Tuning a minibinder against a phage capsid-like protein

The binder covered a largely helical surface of its target, a phage capsid-like C-terminal domain-containing protein. This surface ran from the start of the chain, across a helical stretch of mixed nonpolar and acidic residues, to a mostly polar loop. All structures and binding outcomes described here were predicted by computation, and none was measured.

Target sequence, which may be one domain of the protein: MRKEFETIAQYKEQMRAMLDKAEAEKRALDASEKEQFEQLKTKKELLEMKVERRALEDINAGLVSDRRVLFSQAVFDVVNHRSLEEYNGVVSEGGIKVVERAVTVTDTTDAASMVPVTIGEIIEPLEKGLIIDKLGIKMQSGLVGDLVFPTLAAVEATIQGENVAVTDTELNIDKIKASPKRVSISIPVSKRAINQTNYSLQDVVLKQISLGVARTLNKWMFSGTALSGASNGVFVKTKPDVEYTNALTFADIVSLESTVMDAGVDVTDGTAAYVCTPKVYGALKSTPKAAGAAEMICQNGMVNGYPVLVTNYMDADSIGFGVFSNAAIGQFGDMDLVIDPYTGAKSNIVNFVLNTDYDIVVARPEAFAIAKKKAA

Starting binder, 64 residues long: SVVERLRRLVRDLESAGFLTDEQRRLLRSFERALDDYRRRNPGNPRILIRLVREAIRIFRKILV

A model of the two together, with the target as the first chain:
């Protein structure tokens, strides 16, 4: 920025020279001189604003580079009941806000302090913890309002009689309005662990937060039971698409695929998979496709030509099939990281609380089918 | 690092050649504080944040 500083100095000197000349001649500036003076002043002020912005951006980039050290010491200061006021307005990127404590349920953001933690430091490990990441499906982050599915609405051409005017068919790119829900996680850490200044506290806390949020989102997506106050996951159905009594058969497994295909869903898009519990997975690995068959229903991690995702987040004794390009996870708005040394003080615990908004959106519920064991 | 960026900013201001004697003394005092941080207090965020706020205040004061 040396050139910019020199240019500002040149404008200042030219303005000063004009005033000094008028003073030496014992006169006021004439109309031409006033115009030149105001032009120089405007150029100087614009360049000053430009240089200030660049300097602040460059300083902030440096603070982001040093964020691990700043985070660790901000936690230490909160634990020792020291103000975080010195961090305010200097260290912020990605909208993560550190609050010393929640004083009331009311808005206390003016007392809040920000620590140099980026939204990406949580989002990247969180995304790797999502089961759908194994299918190449990425979470949408930093959203304001809507999840955008560029889904071509099912459009059928009409068969027309001769001499009948064609009715226009409008191609709709559907936007699905999100209904974001607040997901909250609290990670308790002992004060002894915090006072050990020789390890990366940020990496431990943020990783545990990311894993905890990932567990919640996986449960939300794959549970067959509707979660109160949340959008339905992919396998929430009024009735199972397939019911079985004693053991799953290969016919049951194929019927899940057929149900999805009958709805006009493309199962060949590369995101189609079966999802089941470890118990069901083990049963499929040990069950022949047919009486006397050498091949098992599940062989080499594949069922019916599709990958199998094994998870404890499925309902017991259930298996689902779906085309997961028809579901999305969105993260909305800013994240709030609260450092609370008070609630767990009697147990020598500091709580790290993250609150952020998520939604899971199913663009085509018919792209998913579930099999459940019939109730006794 | 923010310290390296602050040193660069100070050096750019000093080399621009428009500083008063008071402004030069202010920048030299600040540069000593940066050097003391690097030598005695590396990684102390309370001191680092104070240095950043001080740098912003000095920068605005020199430009106005």
């Amino acid at each position: 920025m040396r050139k910019e500083f020199e240019t500002i100095a040149q404008y200042k000197e030219q303005m000063r020279a004009m005033l000094d000349k008028a003073e030496a001649e014992k006169r006021a500036l004439d109309a031409s001189e006033k115009e030149q003076f105001e032009q120089l002043k405007t150029k100087k002020e614009l360049l000053e604003m430009k240089v200030e912005r660049r300097a602040l951006e460059d300083i902030n980039a440096g603070l982001v580079s040093d964020r691990r050290v700043l985070f660790s010491q901000a936690v230490f200061d909160v634990v020792n009941h020291r103000s975080l006021e010195e961090y305010n307005g200097v260290v912020s990127e990605g909208g993560i806000k550190v609050v010393e404590r929640a004083v009331t349920v009311t808005d206390t953001t003016d007392a809040a302090s920000m620590v140099p933690v980026t939204i990406g430091e949580i989002i990247e490990p969180l995304e790797k913890g999502l089961i759908i990441d194994k299918l190449g499906i990425k979470m949408q982050s930093g959203l304001v309002g809507d999840l955008v599915f560029p889904t071509l609405a099912a459009v059928e051409a009409t068969i027309q009689g001769e001499n009948v005017a064609v009715t226009d068919t409008e191609l709709n790119i559907d936007k699905i309005k999100a209904s974001p829900k607040r997901v909250s996680i609290s990670i308790p850490v002992s004060k002894r662990a915090i006072n050990q200044t020789n390890y990366s506290l940020q990496d431990v806390v943020l990783k545990q937060i990311s894993l905890g949020v990932a567990r919640t989102l996986n449960k939300w997506m794959f549970s067959g039971t509707a979660l109160s106050g949340a959008s339905n996951g992919v396998f929430v159905k009024t009735k199972p698409d397939v019911e079985y009594t004693n053991a799953l058969t290969f016919a049951d497994i194929v019927s899940l695929e057929s149900t999805v295909m009958d709805a006009g869903v493309d199962v060949t898009d590369g995101t189609a998979a079966y999802v089941c519990t470890p118990k069901v997975y083990g049963a499929l690995k040990s069950t022949p496709k047919a009486a006397g068959a050498a091949e098992m229903i599940c062989q080499n991690g594949m069922v019916n030509g599709y990958p199998v995702l094994v998870t404890n987040y499925m309902d017991a004794d259930s298996i689902g099939f779906g085309v997961f390009s028809n579901a999305a996870i969105g993260q909305f708005g800013d994240m709030d990281l609260v450092i609370d040394p008070y609630t767990g003080a009697k147990s020598n615990i500091v709580n790290f609380v993250l609150n952020t908004d998520y939604d899971i959106v199913v663009a085509r519920p018919e792209a998913f089918a579930i099999a459940k064991k019939k109730a006794a | 690092s923010v310290v390296e960026r602050l040193r660069r900013l100070v050096r750019d201001l000093e080399s621009a050649g428009f500083l008063t004697d008071e402004q030069r003394r202010l920048l030299r005092s600040f540069e000593r504080a940066l050097d003391d941080y690097r030598r005695r207090n590396p990684g102390n965020p309370r001191i680092l944040i104070r240095l950043v706020r001080e740098a912003i205040r000095i920068f605005r004061k020199i430009l106005v």

The binder met the target mainly through its first and third helices. The first lay against target R2, F5 and the stretch from D58 to D66, while the third reached from target D77 and E86 back to E52 and F5. Each variant was made from the parent, meaning the best design up to that point, and compared with it. Substitutions always came in groups, so explanations for individual residues are inferences.

Variant 1. L13V/F59H was inferior to the parent by the score. Binder L13, in the first helix, and F59, in the third, had both rested against target F5, and F59 had also touched target V51, E52 and A55. The variant could not be placed reliably on the target. A shorter valine and a more polar histidine probably made a poorer cover for the target's aromatic ring. The starting design remained the parent.

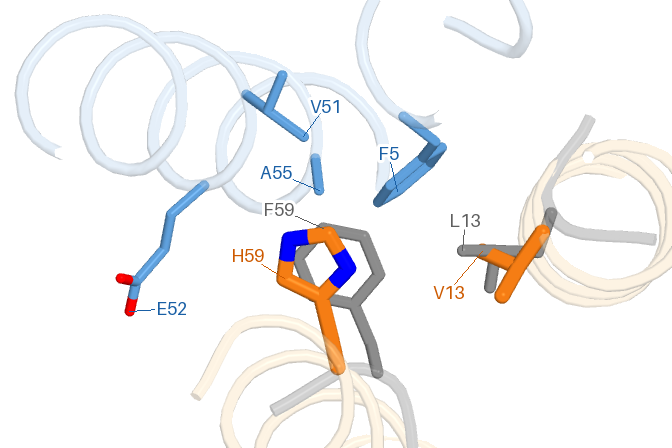
L13V and F59H beside target F5, V51, E52 and A55, with old side chains in gray, new ones in orange and target residues in blue. The close-ups each come from a single predicted structure, whose polar contacts are dashed; some don't hold up in repeat predictions, and the text doesn't count them.

Variant 2. P45Q/R53Y/I56L also proved inferior and was dropped. In the parent's third helix, P45 had sat against target L70, Q73 and Y87, R53 had hydrogen-bonded to the backbone of target N88, and I56 had met target L56. No dependable binding arrangement emerged, so the new contacts were unknown. The lost positive charge or the altered shape of either nonpolar contact could have been responsible.

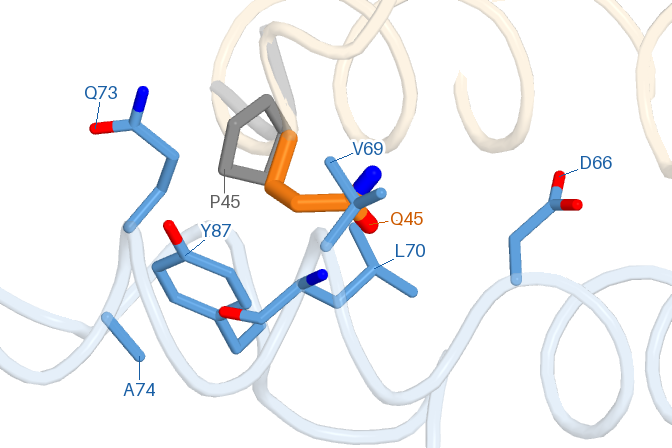
P45Q near target L70, Q73 and Y87, with the variant laid onto the parent's pose.

Variant 3. With L13M/A16G, the design was superior by the score and became the parent. Binder M13 lay against target F5, as the leucine had. At binder position 16, the alanine's contact with that ring gave way to a hydrogen bond between the backbones of the glycine and target E6. Binder F18 also lost touch with target F5. Removing the methyl group may have let the first helix approach more closely, while flexible methionine preserved the nonpolar contact.

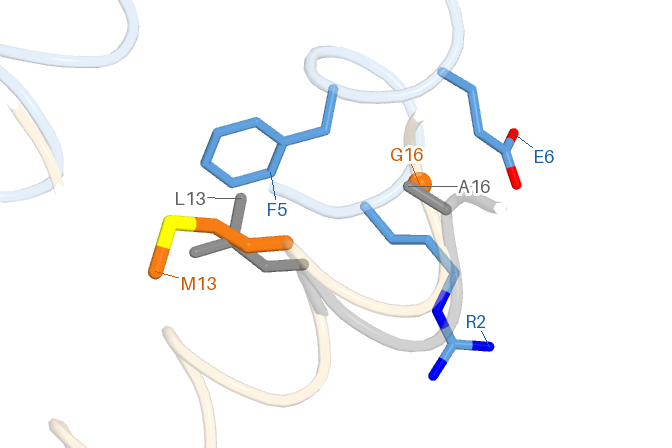
L13M and A16G with target R2, F5 and E6.

Variant 4. S1E/R50H/R53Y came out far inferior, and the parent stayed. Binder S1, at the chain's tip, had only grazed the target. In the third helix, R50 had formed a salt bridge with target E86, and R53 had hydrogen-bonded to the backbone of target E85 and E86. The variant's position was uncertain. Histidine and tyrosine lack arginine's dependable positive charge, which plausibly made them poorer partners for this acidic patch.

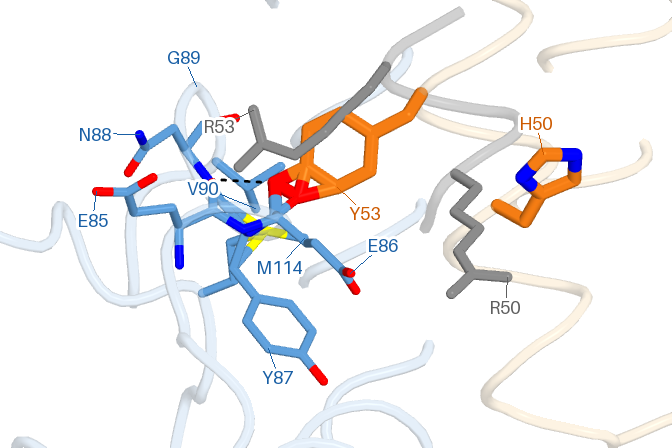
R50H and R53Y facing the target segment from E85 to V90.

Variant 5. By the score, R46N/R50T was far inferior, so neither substitution was kept. These third-helix arginines had formed salt bridges with target D77 and E86, respectively, and the variant found no convincing placement. Short, neutral side chains cannot reproduce such ion pairs. Binder R46 had also been close to the like charge of target R82, but any relief from that repulsion was apparently outweighed.

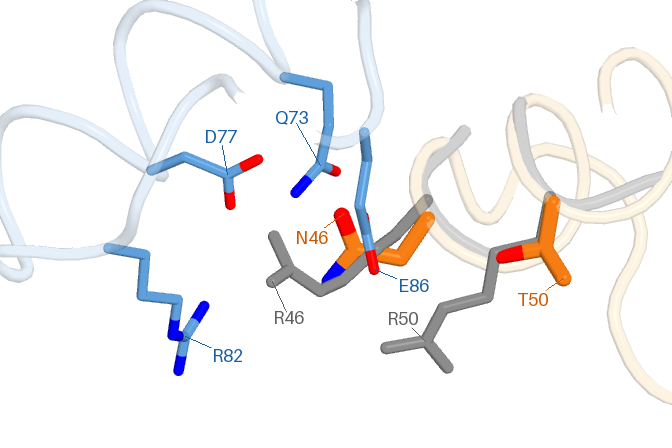
R46N and R50T near target Q73, D77, R82 and E86, with the variant superimposed on the parent's pose.

Variant 6. The pair I56E/L63P was far inferior as well and was discarded. Binder I56 had leaned on target L56, and binder L63, at the end of the third helix, on target F5 and E48. The new complex was too uncertain to interpret. Glutamate would put a charge against a leucine, while proline lacks the backbone hydrogen-bond donor that a helix uses and may have distorted the last turn.

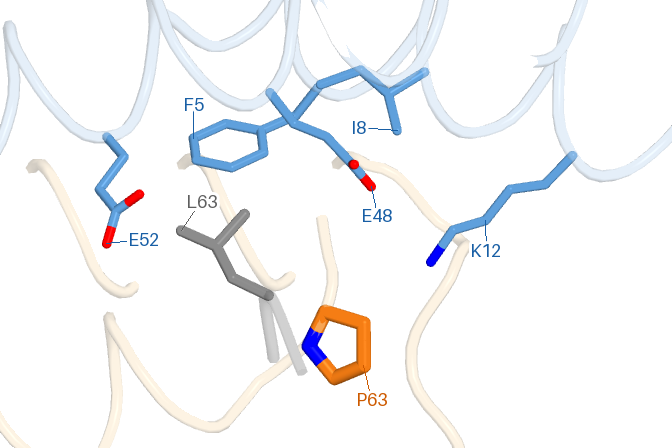
L63P beside target F5, I8, K12, E48 and E52.

Variant 7. L9A/R50S gave a design far inferior to the parent, which was retained. Binder L9 had reached from the first helix to target F5 and A55, while binder R50 had paired with target E86. No trustworthy contacts could be assigned afterward, but shortening both side chains probably left a nonpolar gap and removed a salt bridge. Every replacement of R50 had now accompanied a large loss, though none had been tested alone.

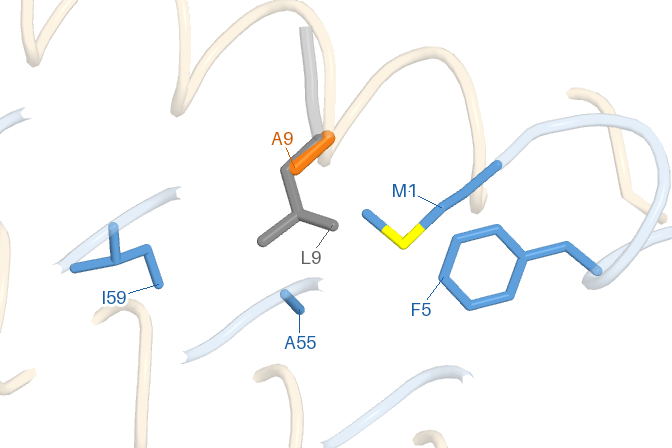
L9A among target M1, F5, A55 and I59, with the variant overlaid on the parent's pose.

Variant 8. D12L/I56V was far inferior by the score and was set aside. In the first helix, D12 had hydrogen-bonded to the backbone of target M1 and touched target R2 and F5. The model did not settle on a position for the variant. A leucine side chain cannot make that hydrogen bond, and valine at binder position 56, one carbon smaller than isoleucine, may have fallen short of target L56.

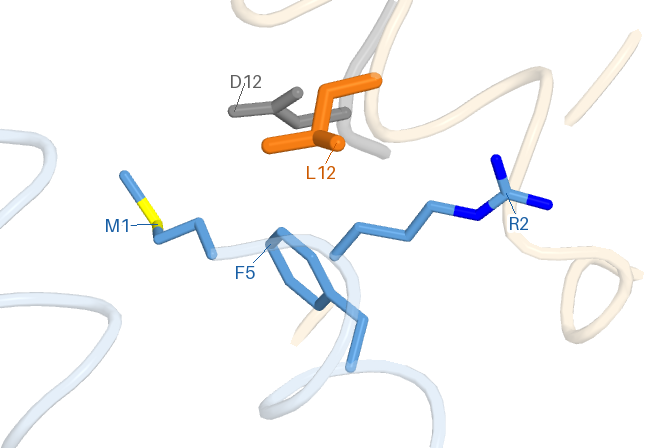
D12L next to target M1, R2 and F5.

Variant 9. Combining V2L/R60L produced another far inferior design, leaving the parent in place. Binder V2 had fitted against target G62 and L63, with its backbone hydrogen-bonded to target D66. Near the binder's other end, R60 had formed a salt bridge with target E52. How the variant would sit was unresolved. One leucine may have crowded the close approach to the target's glycine, and the other offered the glutamate no charge to pair with.

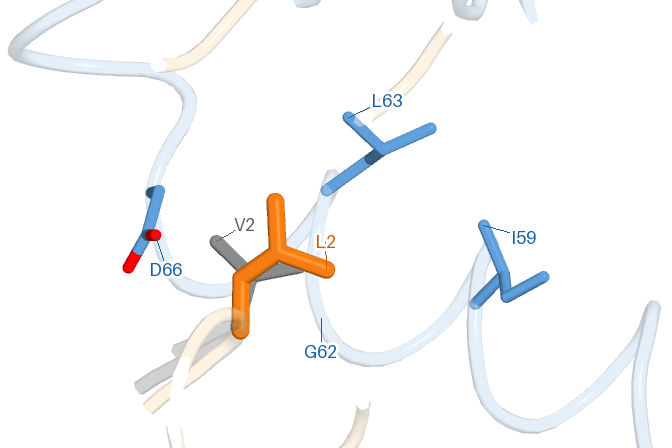
V2L with target I59, G62, L63 and D66.

Variant 10. R53H/F59M was superior by the score, and both substitutions passed into the new parent. Binder H53 kept a hydrogen bond to the backbone of target E86 but lost the arginine's bond to E85. Binder M59 still met target E52 and A55, without the phenylalanine's contacts with F5 and V51. Elsewhere, binder P45 gained contact with target L70. Since both substituted residues touched less of the target, their contacts did not readily explain the gain. The third helix may have settled more comfortably as a whole.

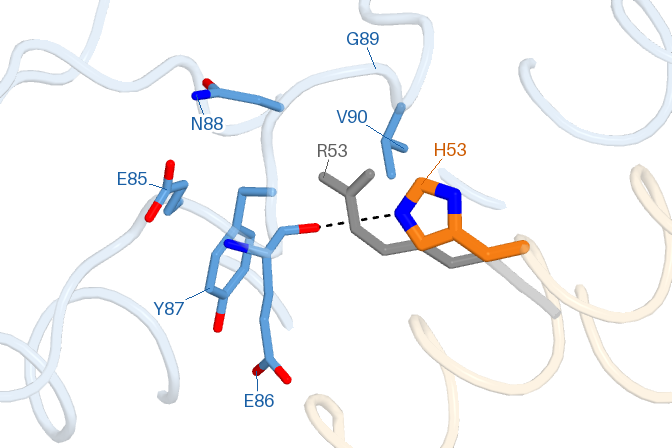
R53H alongside target E85, E86, Y87, N88, G89 and V90.

Variant 11. F18L/P45G/H53R was superior in turn and replaced the parent. In a binder loop, F18 had touched target A9, whereas L18 had no consistent partner. Binder P45 had rested on target V69, L70 and Q73, and G45 instead made a backbone hydrogen bond to Q73. The restored R53 bonded to the backbone of target N88 as well as E86. Binder R46 also gained a hydrogen bond to the backbone of target S83, and binder L48 met target D66. The richer hydrogen bonding along the third helix may have outweighed the lost nonpolar contacts, although no single substitution could be credited.

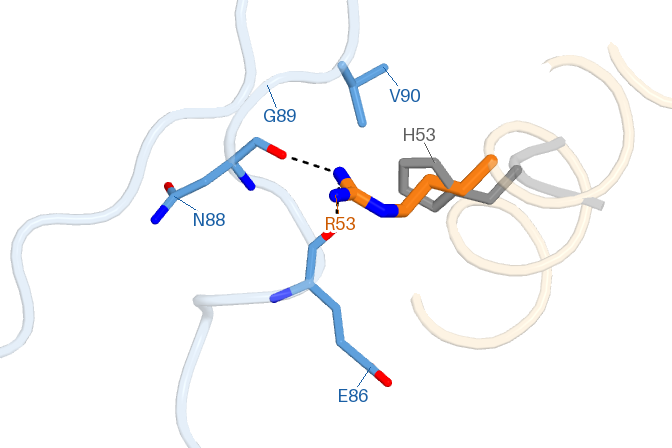
H53R near target E86, N88, G89 and V90.

Variant 12. Against this parent, I49W/I62Y/L63K was far inferior and was not carried forward. Binder I49 had nestled among target L70, E86, Y87 and V90. The backbones of binder I62 and L63 had hydrogen-bonded to target K12, and the leucine had also touched target F5 and E48. The variant had no credible docking position. Tryptophan may have been too large for its site, and lysine would bring a positive charge near target K12. The parent's contacts said little about the tyrosine.

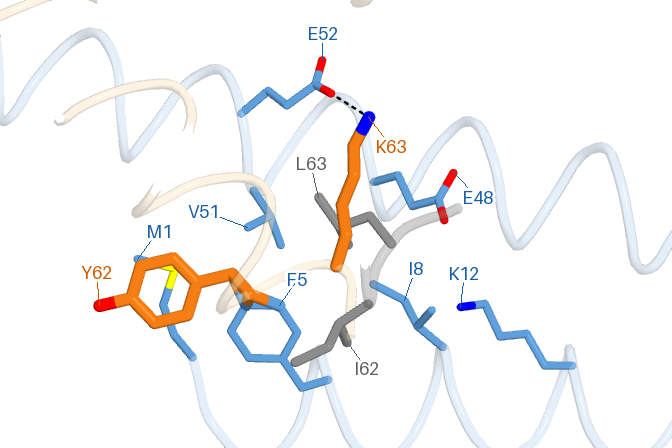
I62Y and L63K with target F5, I8, K12, E48 and their neighbors.

Variant 13. The score placed R5Y/G17W/I49H as far inferior, so the parent stood. In the first helix, R5 had formed a salt bridge with target D58 and touched A61, while binder G17, in a loop, had only brushed target A9. The variant's contacts could not be established. Possible costs included the lost ion pair, a bulky residue where the loop may have needed glycine's flexibility, and a polar histidine in the largely nonpolar site around binder position 49.

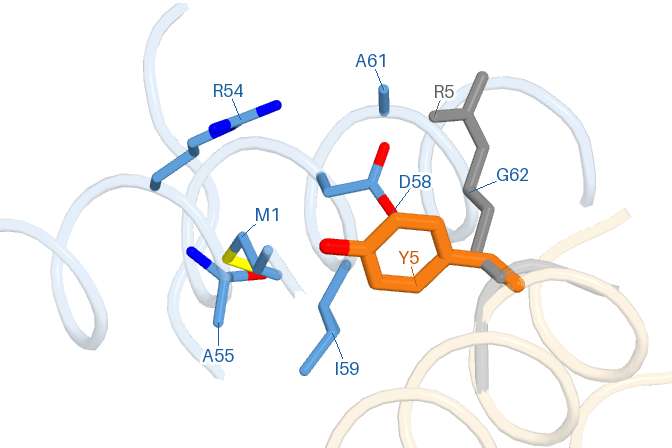
R5Y near target R54, D58, I59 and A61, with the variant laid over the parent's pose.

Variant 14. S15E/I49L was about level with the parent by the score and was not adopted. In the first helix, E15 replaced the serine's hydrogen bond to target R2 with a salt bridge. Binder L49 kept the contacts with target L70, Y87 and V90 but lost E86, and binder I56 gained contact with target I59. Surface salt bridges often add little because water competes for both charges. The two substitutions may each have been neutral, or their effects may have cancelled.

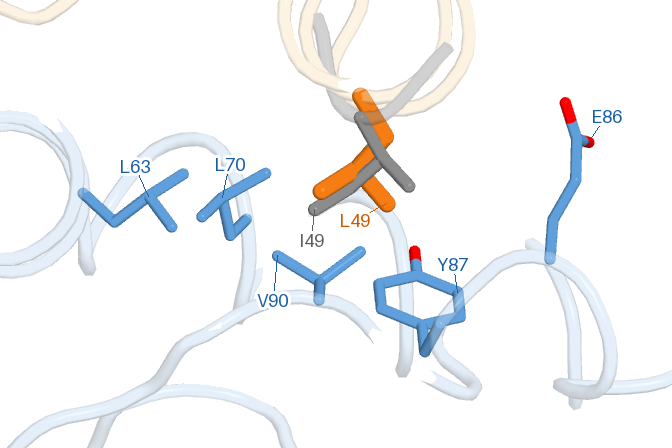
I49L among target L63, L70, E86, Y87 and V90.

The best design overall was variant 11, which carried L13M/A16G/F18L/P45G/F59M, with position 53 back at its original arginine. It was far superior to the starting design by the score, and its interface was predicted with moderate confidence.

Final binder sequence: SVVERLRRLVRDMESGGLLTDEQRRLLRSFERALDDYRRRNPGNGRILIRLVREAIRIMRKILV

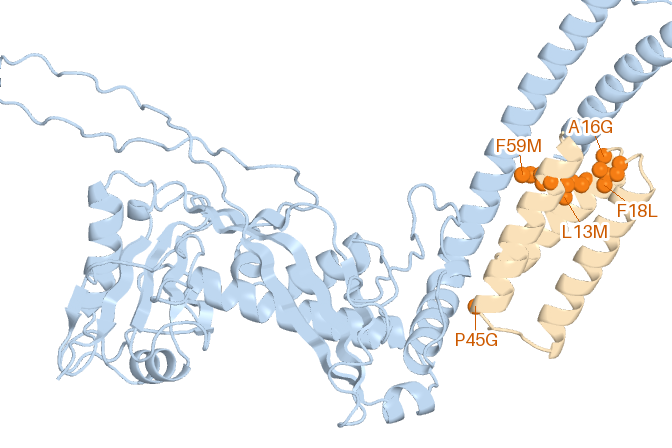
The whole final complex, with the target in pale blue, the binder in pale orange and side chains that differ from the start as orange spheres.

Taken together, the predictions favored medium-sized nonpolar side chains on the target's hydrophobic patches. Binder L9, M13 and L63 covered target F5, binder I56 met target L56, and binder M59 lay over target E52 and A55. Isoleucine or leucine at binder position 49 suited the site formed by target L70, Y87 and V90. Small residues appeared to suit the places where the binder's backbone bonded to the target, notably valine at position 2 and glycine at 16 and 45.

Around these contacts, the favored designs matched the target's acids with arginines: binder R5 with target D58, R46 with D77, R50 with E86 and R60 with E52. Binder D12 and an arginine or histidine at position 53 added hydrogen bonds to the target's backbone. With the caution that no substitution was tested alone, the predictions argued against removing those salt bridges, shortening the nonpolar side chains around target F5, placing tyrosine at binder position 53 or tryptophan at 49, and putting polar or charged residues at binder positions 49, 56, 59 and 63.